# Nanobody variants against a Saccharomycetales inhibitor I9 domain

The nanobody covered a patch of β-strands and adjoining loops, along with the C-terminal tail, on its target, an inhibitor I9 domain-containing protein from Saccharomycetales. All structures and effects described here were computed, and none was confirmed by experiment.

Target sequence: MSFKDYIITLKEQASEADVASVKSKVSELGGTIKNEFSLIKGFTASLPVIHFDSIKKHEHVFNVEEDQEVKTQ

Starting nanobody: QVQLQESGGGLVQPGGSLRLSCAASGFTVSTSMMSWVRQAPGEGREWVSTIFTGGDTTYYADSVEGRFTIARDNVKNTLYLLMDSLKSDDTAVYYCARIVAGSGSRGSEYWGQGTQVTVSS

Here is the predicted structure of the unmutated complex.
Amino acid sequence: MSFKDYIITLKEQASEADVASVKSKVSELGGTIKNEFSLIKGFTASLPVIHFDSIKKHEHVFNVEEDQEVKTQ
Amino acid sequence: QVQLQESGGGLVQPGGSLRLSCAASGFTVSTSMMSWVRQAPGEGREWVSTIFTGGDTTYYADSVEGRFTIARDNVKNTLYLLMDSLKSDDTAVYYCARIVAGSGSRGSEYWGQGTQVTVSS
């Protein structure tokens, strides 16, 4: 199973409960929450690559991109 | 030695335009998540816009979407906020910020003094 670090940003209208729901989904899919942002709704996480689409398509998620600070082979 | 210096604010009439600049040193804008935030008199900080690390993805608060454009110049290491169709509600001090998600960080690493934008007839 291949993992990558992602930056996951939620939509502006997401509530605190909505953010918690996305974090719970990441954990449910075998990911690990790393750090949360304070200025925008979002966090970084380690997540299996096969679950990228599930998180990207989540109704409260605006964007998912690879965290470029971690470039592992 | 991270430094951010905002400029370009001023007094404009409703419907007017401004371009704010944020000159950065001590880090590379093109590989950082960068945001504009604003603070109106007597209010807390309000997020305005973010440009993501790749630069192809931008996101705007609903209150400014369609009117404001976040952009950057990688050669000058400078972030911009292009503001059109300005309204009195846009009156605020505008700050640029580096979004930091590192271990134990509490948000933006640094911002400068801000630049005042006043929209008044």

Numbering runs sequentially along each chain, without an antibody scheme, and residues belong to the nanobody unless marked as the target's. Each mutant was made from and compared with the reference, the best design up to that point.

1. F52L/Y59R was a far poorer predicted binder than the starting design. In CDR2, F52 had rested on target strand residues T9, F62 and E65, while Y59 lay against target K11 and F62 and hydrogen-bonded to the target E12 backbone. The mutant could not be placed reliably, suggesting that one or both rings helped seat the nanobody.

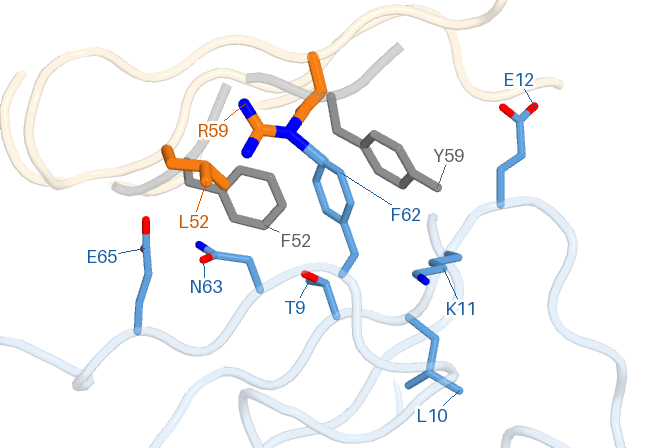
F52L/Y59R near target T9, K11, F62 and E65, with old side chains gray, new ones orange and target residues blue. Dashes in these pictures mark polar contacts in a single prediction; the text follows the consensus of the predictions, so the two can differ.

2. Y59P/G104Y was predicted to bind more weakly. Proline removed the ring and hydroxyl with which Y59 had met target K11, E12 and F62, whereas G104 in CDR3 had no stable contact to lose. No dependable complex emerged, so the tyrosine's loss was only the likelier cause.

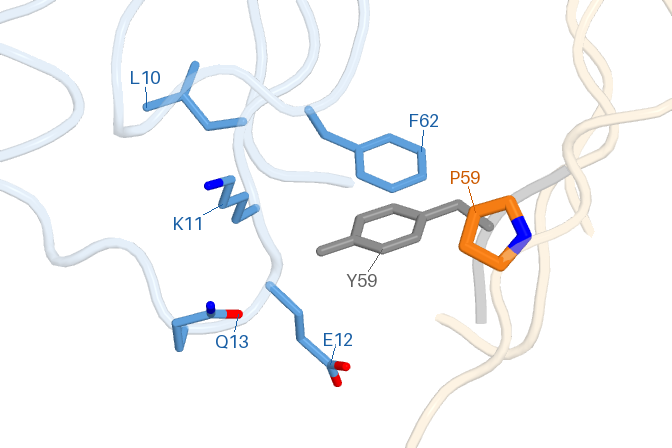
Y59P beside target K11, E12 and F62.

3. F52L/T53E was predicted to weaken binding greatly. T53 in CDR2 had hydrogen-bonded to target E65 through both backbone and side chain. The new binding mode was uncertain, but glutamate there might repel that acid, compounding the loss of the F52 ring.

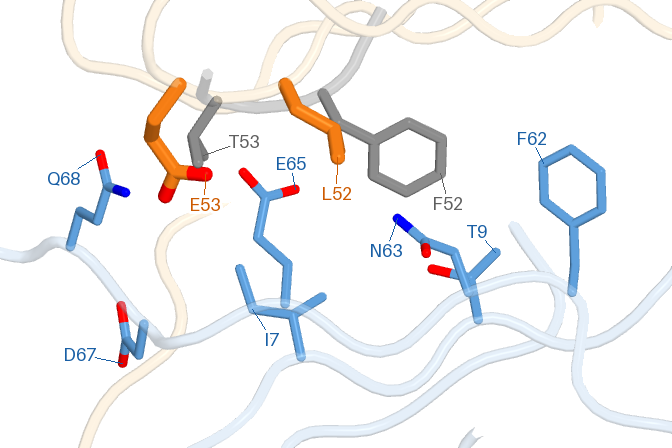
F52L/T53E with target T9, F62 and E65.

4. F52H/S108R gave a poorer predicted binder. Histidine offered a smaller, more polar ring where F52 had met target T9, F62 and E65, and the complex was left unresolved. S108 in CDR3 had held no consistent contact, making position 52 the more plausible cause.

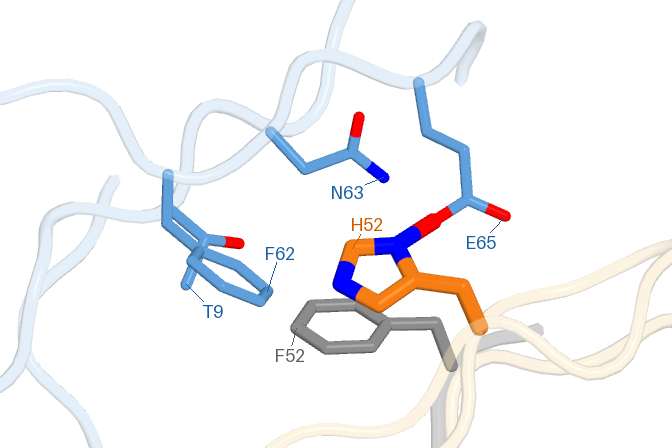
F52H near target T9, F62, N63 and E65.

5. T53R/G107N/S108K left predicted binding about the same, and the reference stayed. R53 traded the hydrogen bonds to target E65 for packing on target E65 and Q68 and a bond to the target E66 backbone. In CDR3, N107 reached target N35, F37 and the E36 backbone, and the S105 backbone bonded to target N35, while K108 found no lasting partner. Gains and losses may have cancelled.

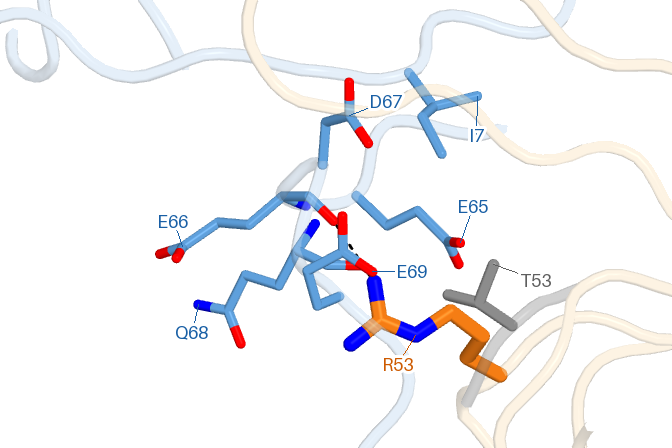
T53R alongside target E65, E66 and Q68.

6. V100Q/A101S was predicted to bind more tightly and became the reference. In CDR3, V100 had grazed target F37, and Q100 made no regular contact. Position 101 left target T44 to brush target D67, Q68 and V70, while E109 gained packing on target S38. The more polar pair may have let the loop settle differently, though neither substitution was tested alone.

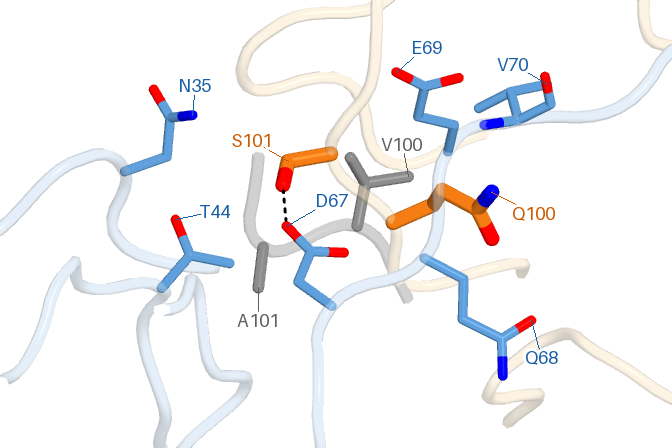
V100Q/A101S near target T44, D67, Q68 and V70, with the old binder overlaid on the new pose.

7. F27D/T53F was a much poorer predicted binder. In CDR1, D27 lost the light touch of F27 on target V70 and K71. F53 kept the backbone hydrogen bond to target E65 but, lacking a hydroxyl, lost the side-chain bond and packed on target Q68 instead. Either change could have contributed.

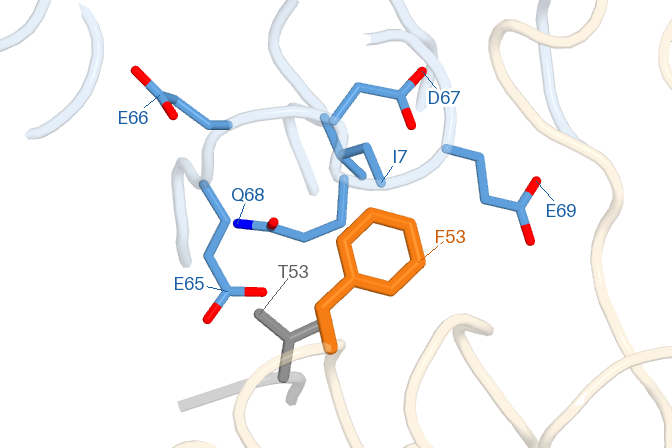
T53F beside target E65 and Q68.

8. F52R/Y59Q was predicted to bind far more weakly. Flexible polar side chains replaced both rings that had met target F62, and the nanobody had no well-defined position. This again suggested a preference for aromatic packing on that patch.

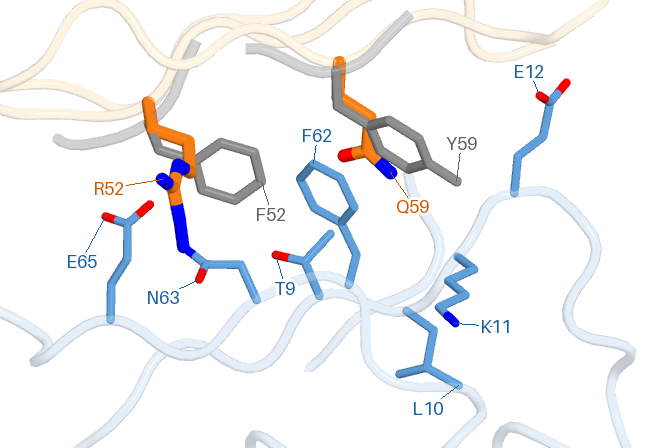
F52R/Y59Q with target T9, K11, F62 and E65.

9. F27H/S101M/S105I was predicted to weaken binding. H27 engaged target V70 more fully than F27 had, M101 skimmed target Q68 and V70 but no longer D67, and position 105 remained unengaged. T53 also lost its packing on target E65. Methionine may have been too bulky or nonpolar for the serine's site.

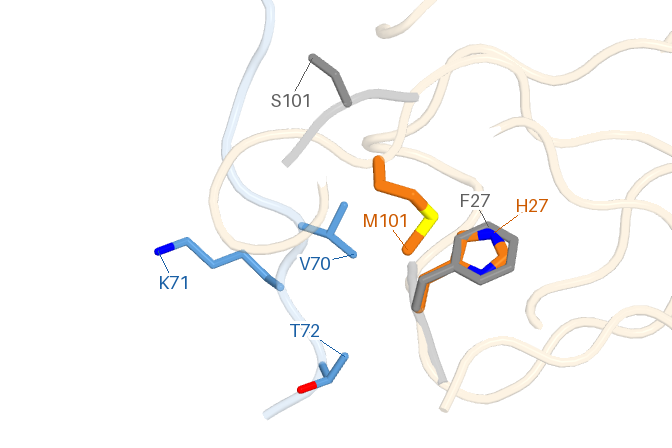
F27H/S101M near target V70, K71 and T72, with the old binder overlaid on the new pose.

10. T53R/I99L made a poorer predicted binder. L99 in CDR3 kept the contacts of I99 with target F37, L39 and I40. R53 formed a salt bridge with target D67 and leaned on target Q68, but gave up target E65. The new charge pair apparently could not offset the lost hydrogen bonds, the altered shape at 99, or both.

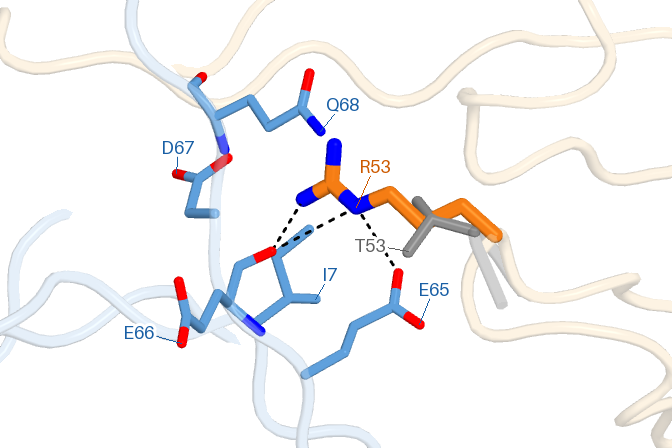
T53R among target E65, D67 and Q68.

11. M33V/S35L/G54D was predicted to strengthen binding and was carried forward. In CDR1, L35 packed against target L39 and I40, where serine had scarcely reached the latter. V33 only grazed target I7 and E65, whereas M33 had packed on target I7 and T9, and D54 in CDR2 lost glycine's faint contact with target E65. Covering the hydrophobic loop plausibly outweighed these losses, along with the lost packing of I99 on target L39 and E109 on target S38.

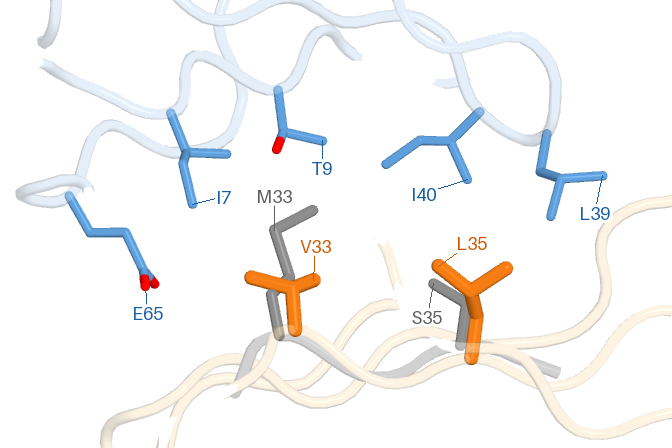
M33V/S35L with target I7, T9, L39 and I40.

12. L35Y/T50D/S103E was a far poorer predicted binder. L35 had fitted against target L39 and I40, T50 in CDR2 had bordered target I40, and S103 in CDR3 had brushed target E69 and V70. With no trustworthy new pose, crowding by tyrosine, charge beside a hydrophobic loop and repulsion from target E69 all remained possible.

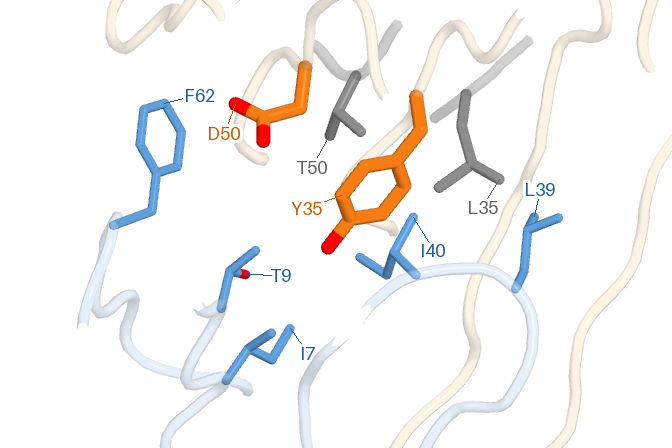
L35Y/T50D near target L39, I40 and F62.

13. S103N/E109K made little difference to predicted binding and was not kept. Position 103 shifted its glancing contacts from target E69 and V70 to target K34 and N35. K109 in CDR3 lost glutamate's hydrogen bonds to target S38 and packing on target L39, while V33 gained packing on target I7. The E109 contacts therefore seemed dispensable or easily offset.

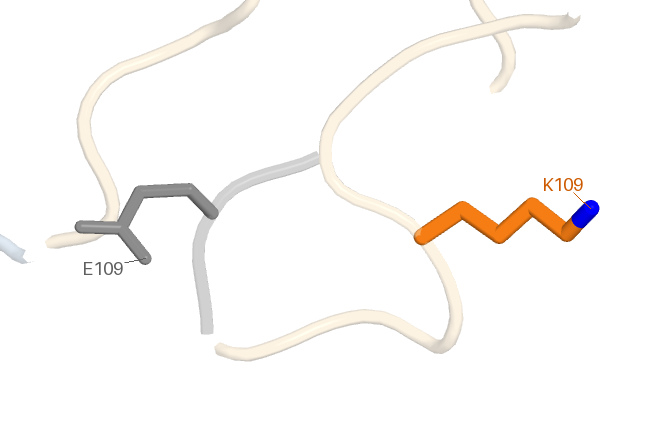
E109K, with the old binder overlaid on the new pose and no target residue near enough to draw.

14. S32I/Y110L was a better predicted binder and became the reference. In CDR1, I32 packed on target V70, which serine had hardly reached, while position 110 in CDR3 had no persistent contact before or after. F27, T31 and V33 gained packing on target V70, K71 and I7, respectively. The hydrophobic isoleucine may have drawn CDR1 against the tail, although an indirect effect of L110 could not be excluded.

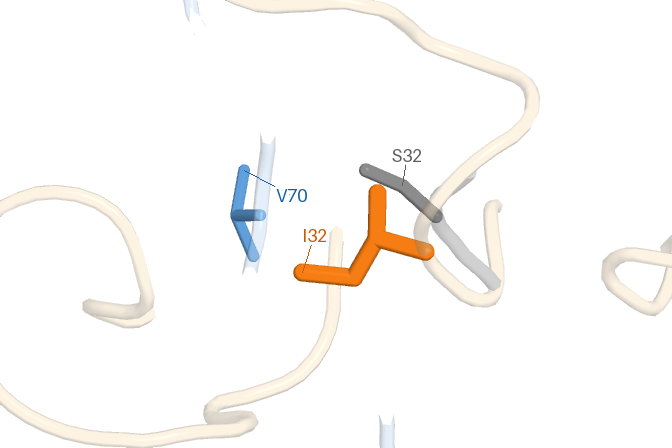
S32I beside target V70.

15. F52N/S101D was predicted to bind much more weakly. F52 had spanned target T9, F62, N63 and E65, and S101 by now hydrogen-bonded to target D67. The mutant's placement was unreliable, but the lost ring and an acid facing another acid were both plausible causes.

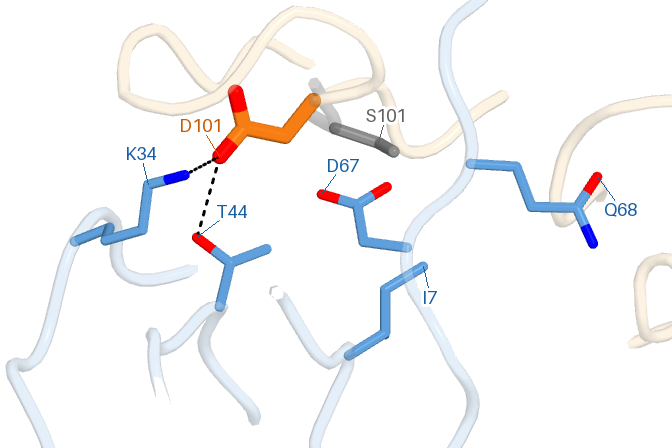
S101D near target T44, D67 and Q68.

16. G26S/T31R was predicted to weaken binding. In CDR1, S26 made a backbone-to-backbone hydrogen bond with target Q73, where glycine had only skimmed the tail. R31 lost threonine's packing on target K71 and merely grazed target Q68, perhaps because a long cationic side chain was ill suited beside lysine.

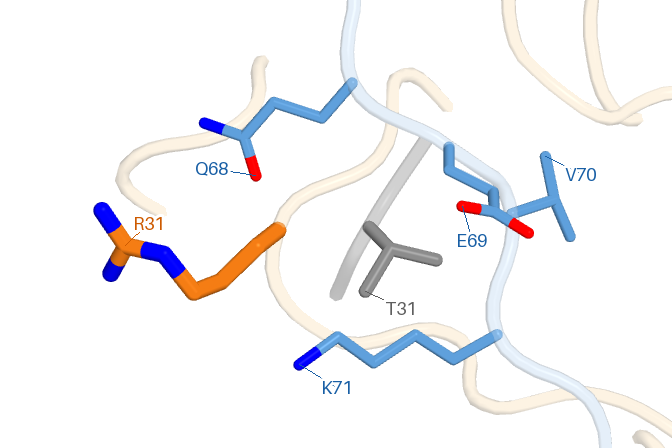
T31R with target Q68, V70 and K71.

17. R98E/E109N was predicted to bind about as tightly as the reference, which was retained. In CDR3, position 98 still brushed target L39 but no longer V70, and N109 let go of target S38 and L39. Q100 exchanged its bond to target N35 for contacts with target F37 and D67, and the S101 backbone bonded to target S38. This rearrangement may have compensated, even as T31 and V33 lost their packing.

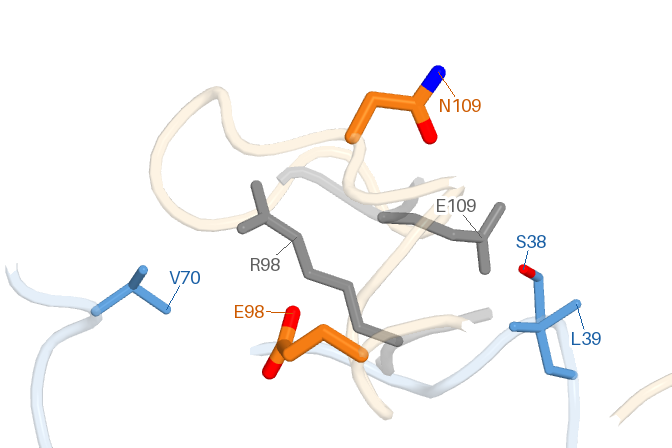
R98E/E109N near target S38, L39 and V70.

18. F27L/Y59M gave a far poorer predicted binder. M59 packed on target T9 and F62 but lost tyrosine's contact with target K11 and bond to the target E12 backbone. L27 and I32 both came away from target V70, T31 left target K71, and Q100 lost its bond to target N35. New packing of T57 on target F62 apparently could not make up for losses so widely spread.

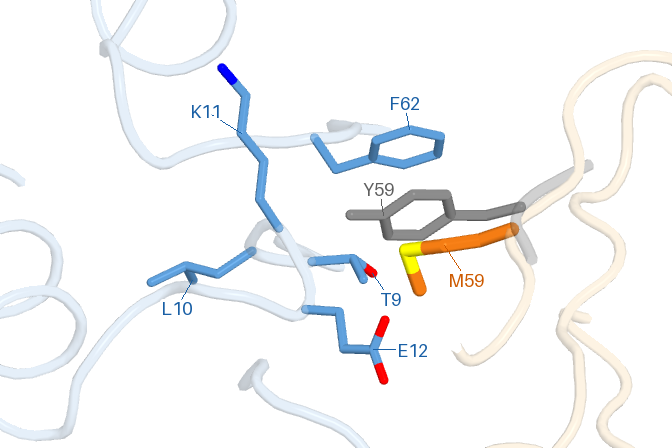
Y59M among target T9, K11, E12 and F62.

The highest-ranked design was mutant 14, a far better predicted binder than the start, carrying S32I/M33V/S35L/G54D/V100Q/A101S/Y110L.

Final nanobody: QVQLQESGGGLVQPGGSLRLSCAASGFTVSTIVMLWVRQAPGEGREWVSTIFTDGDTTYYADSVEGRFTIARDNVKNTLYLLMDSLKSDDTAVYYCARIQSGSGSRGSELWGQGTQVTVSS

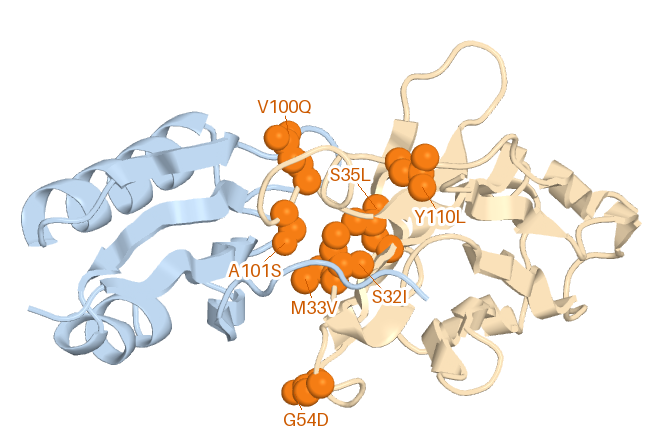
The final complex, with the target pale blue, the nanobody pale orange and side chains that differ from the start as orange spheres.

Against this target, the predictions favored aromatic rings around target F62: phenylalanine at 52 and tyrosine at 59, which also bonded to the target E12 backbone. Every mutant that replaced either was a poorer predicted binder, although each carried a second substitution. Next to them, the small hydrogen-bonding T53 suited target E65.

Hydrophobic side chains were favored at two other sites. L35, I99 and framework W47 and W111 together covered the target loop bearing F37, L39 and I40, while F27 and I32 met target V70. Beside that tail contact, T31 packed on target K71 and T28 paired with its backbone. In CDR3, the polar Q100 and S101 hydrogen-bonded to target N35 and D67, respectively, whereas position 109 tolerated change.

With the caveat that substitutions were never tested singly, the predictions argued against replacing the aromatics at 27, 52 and 59, placing acidic or bulky residues at 53 or 101 beside target E65 and D67, putting arginine at 31, and bringing excess bulk or negative charge against target I40.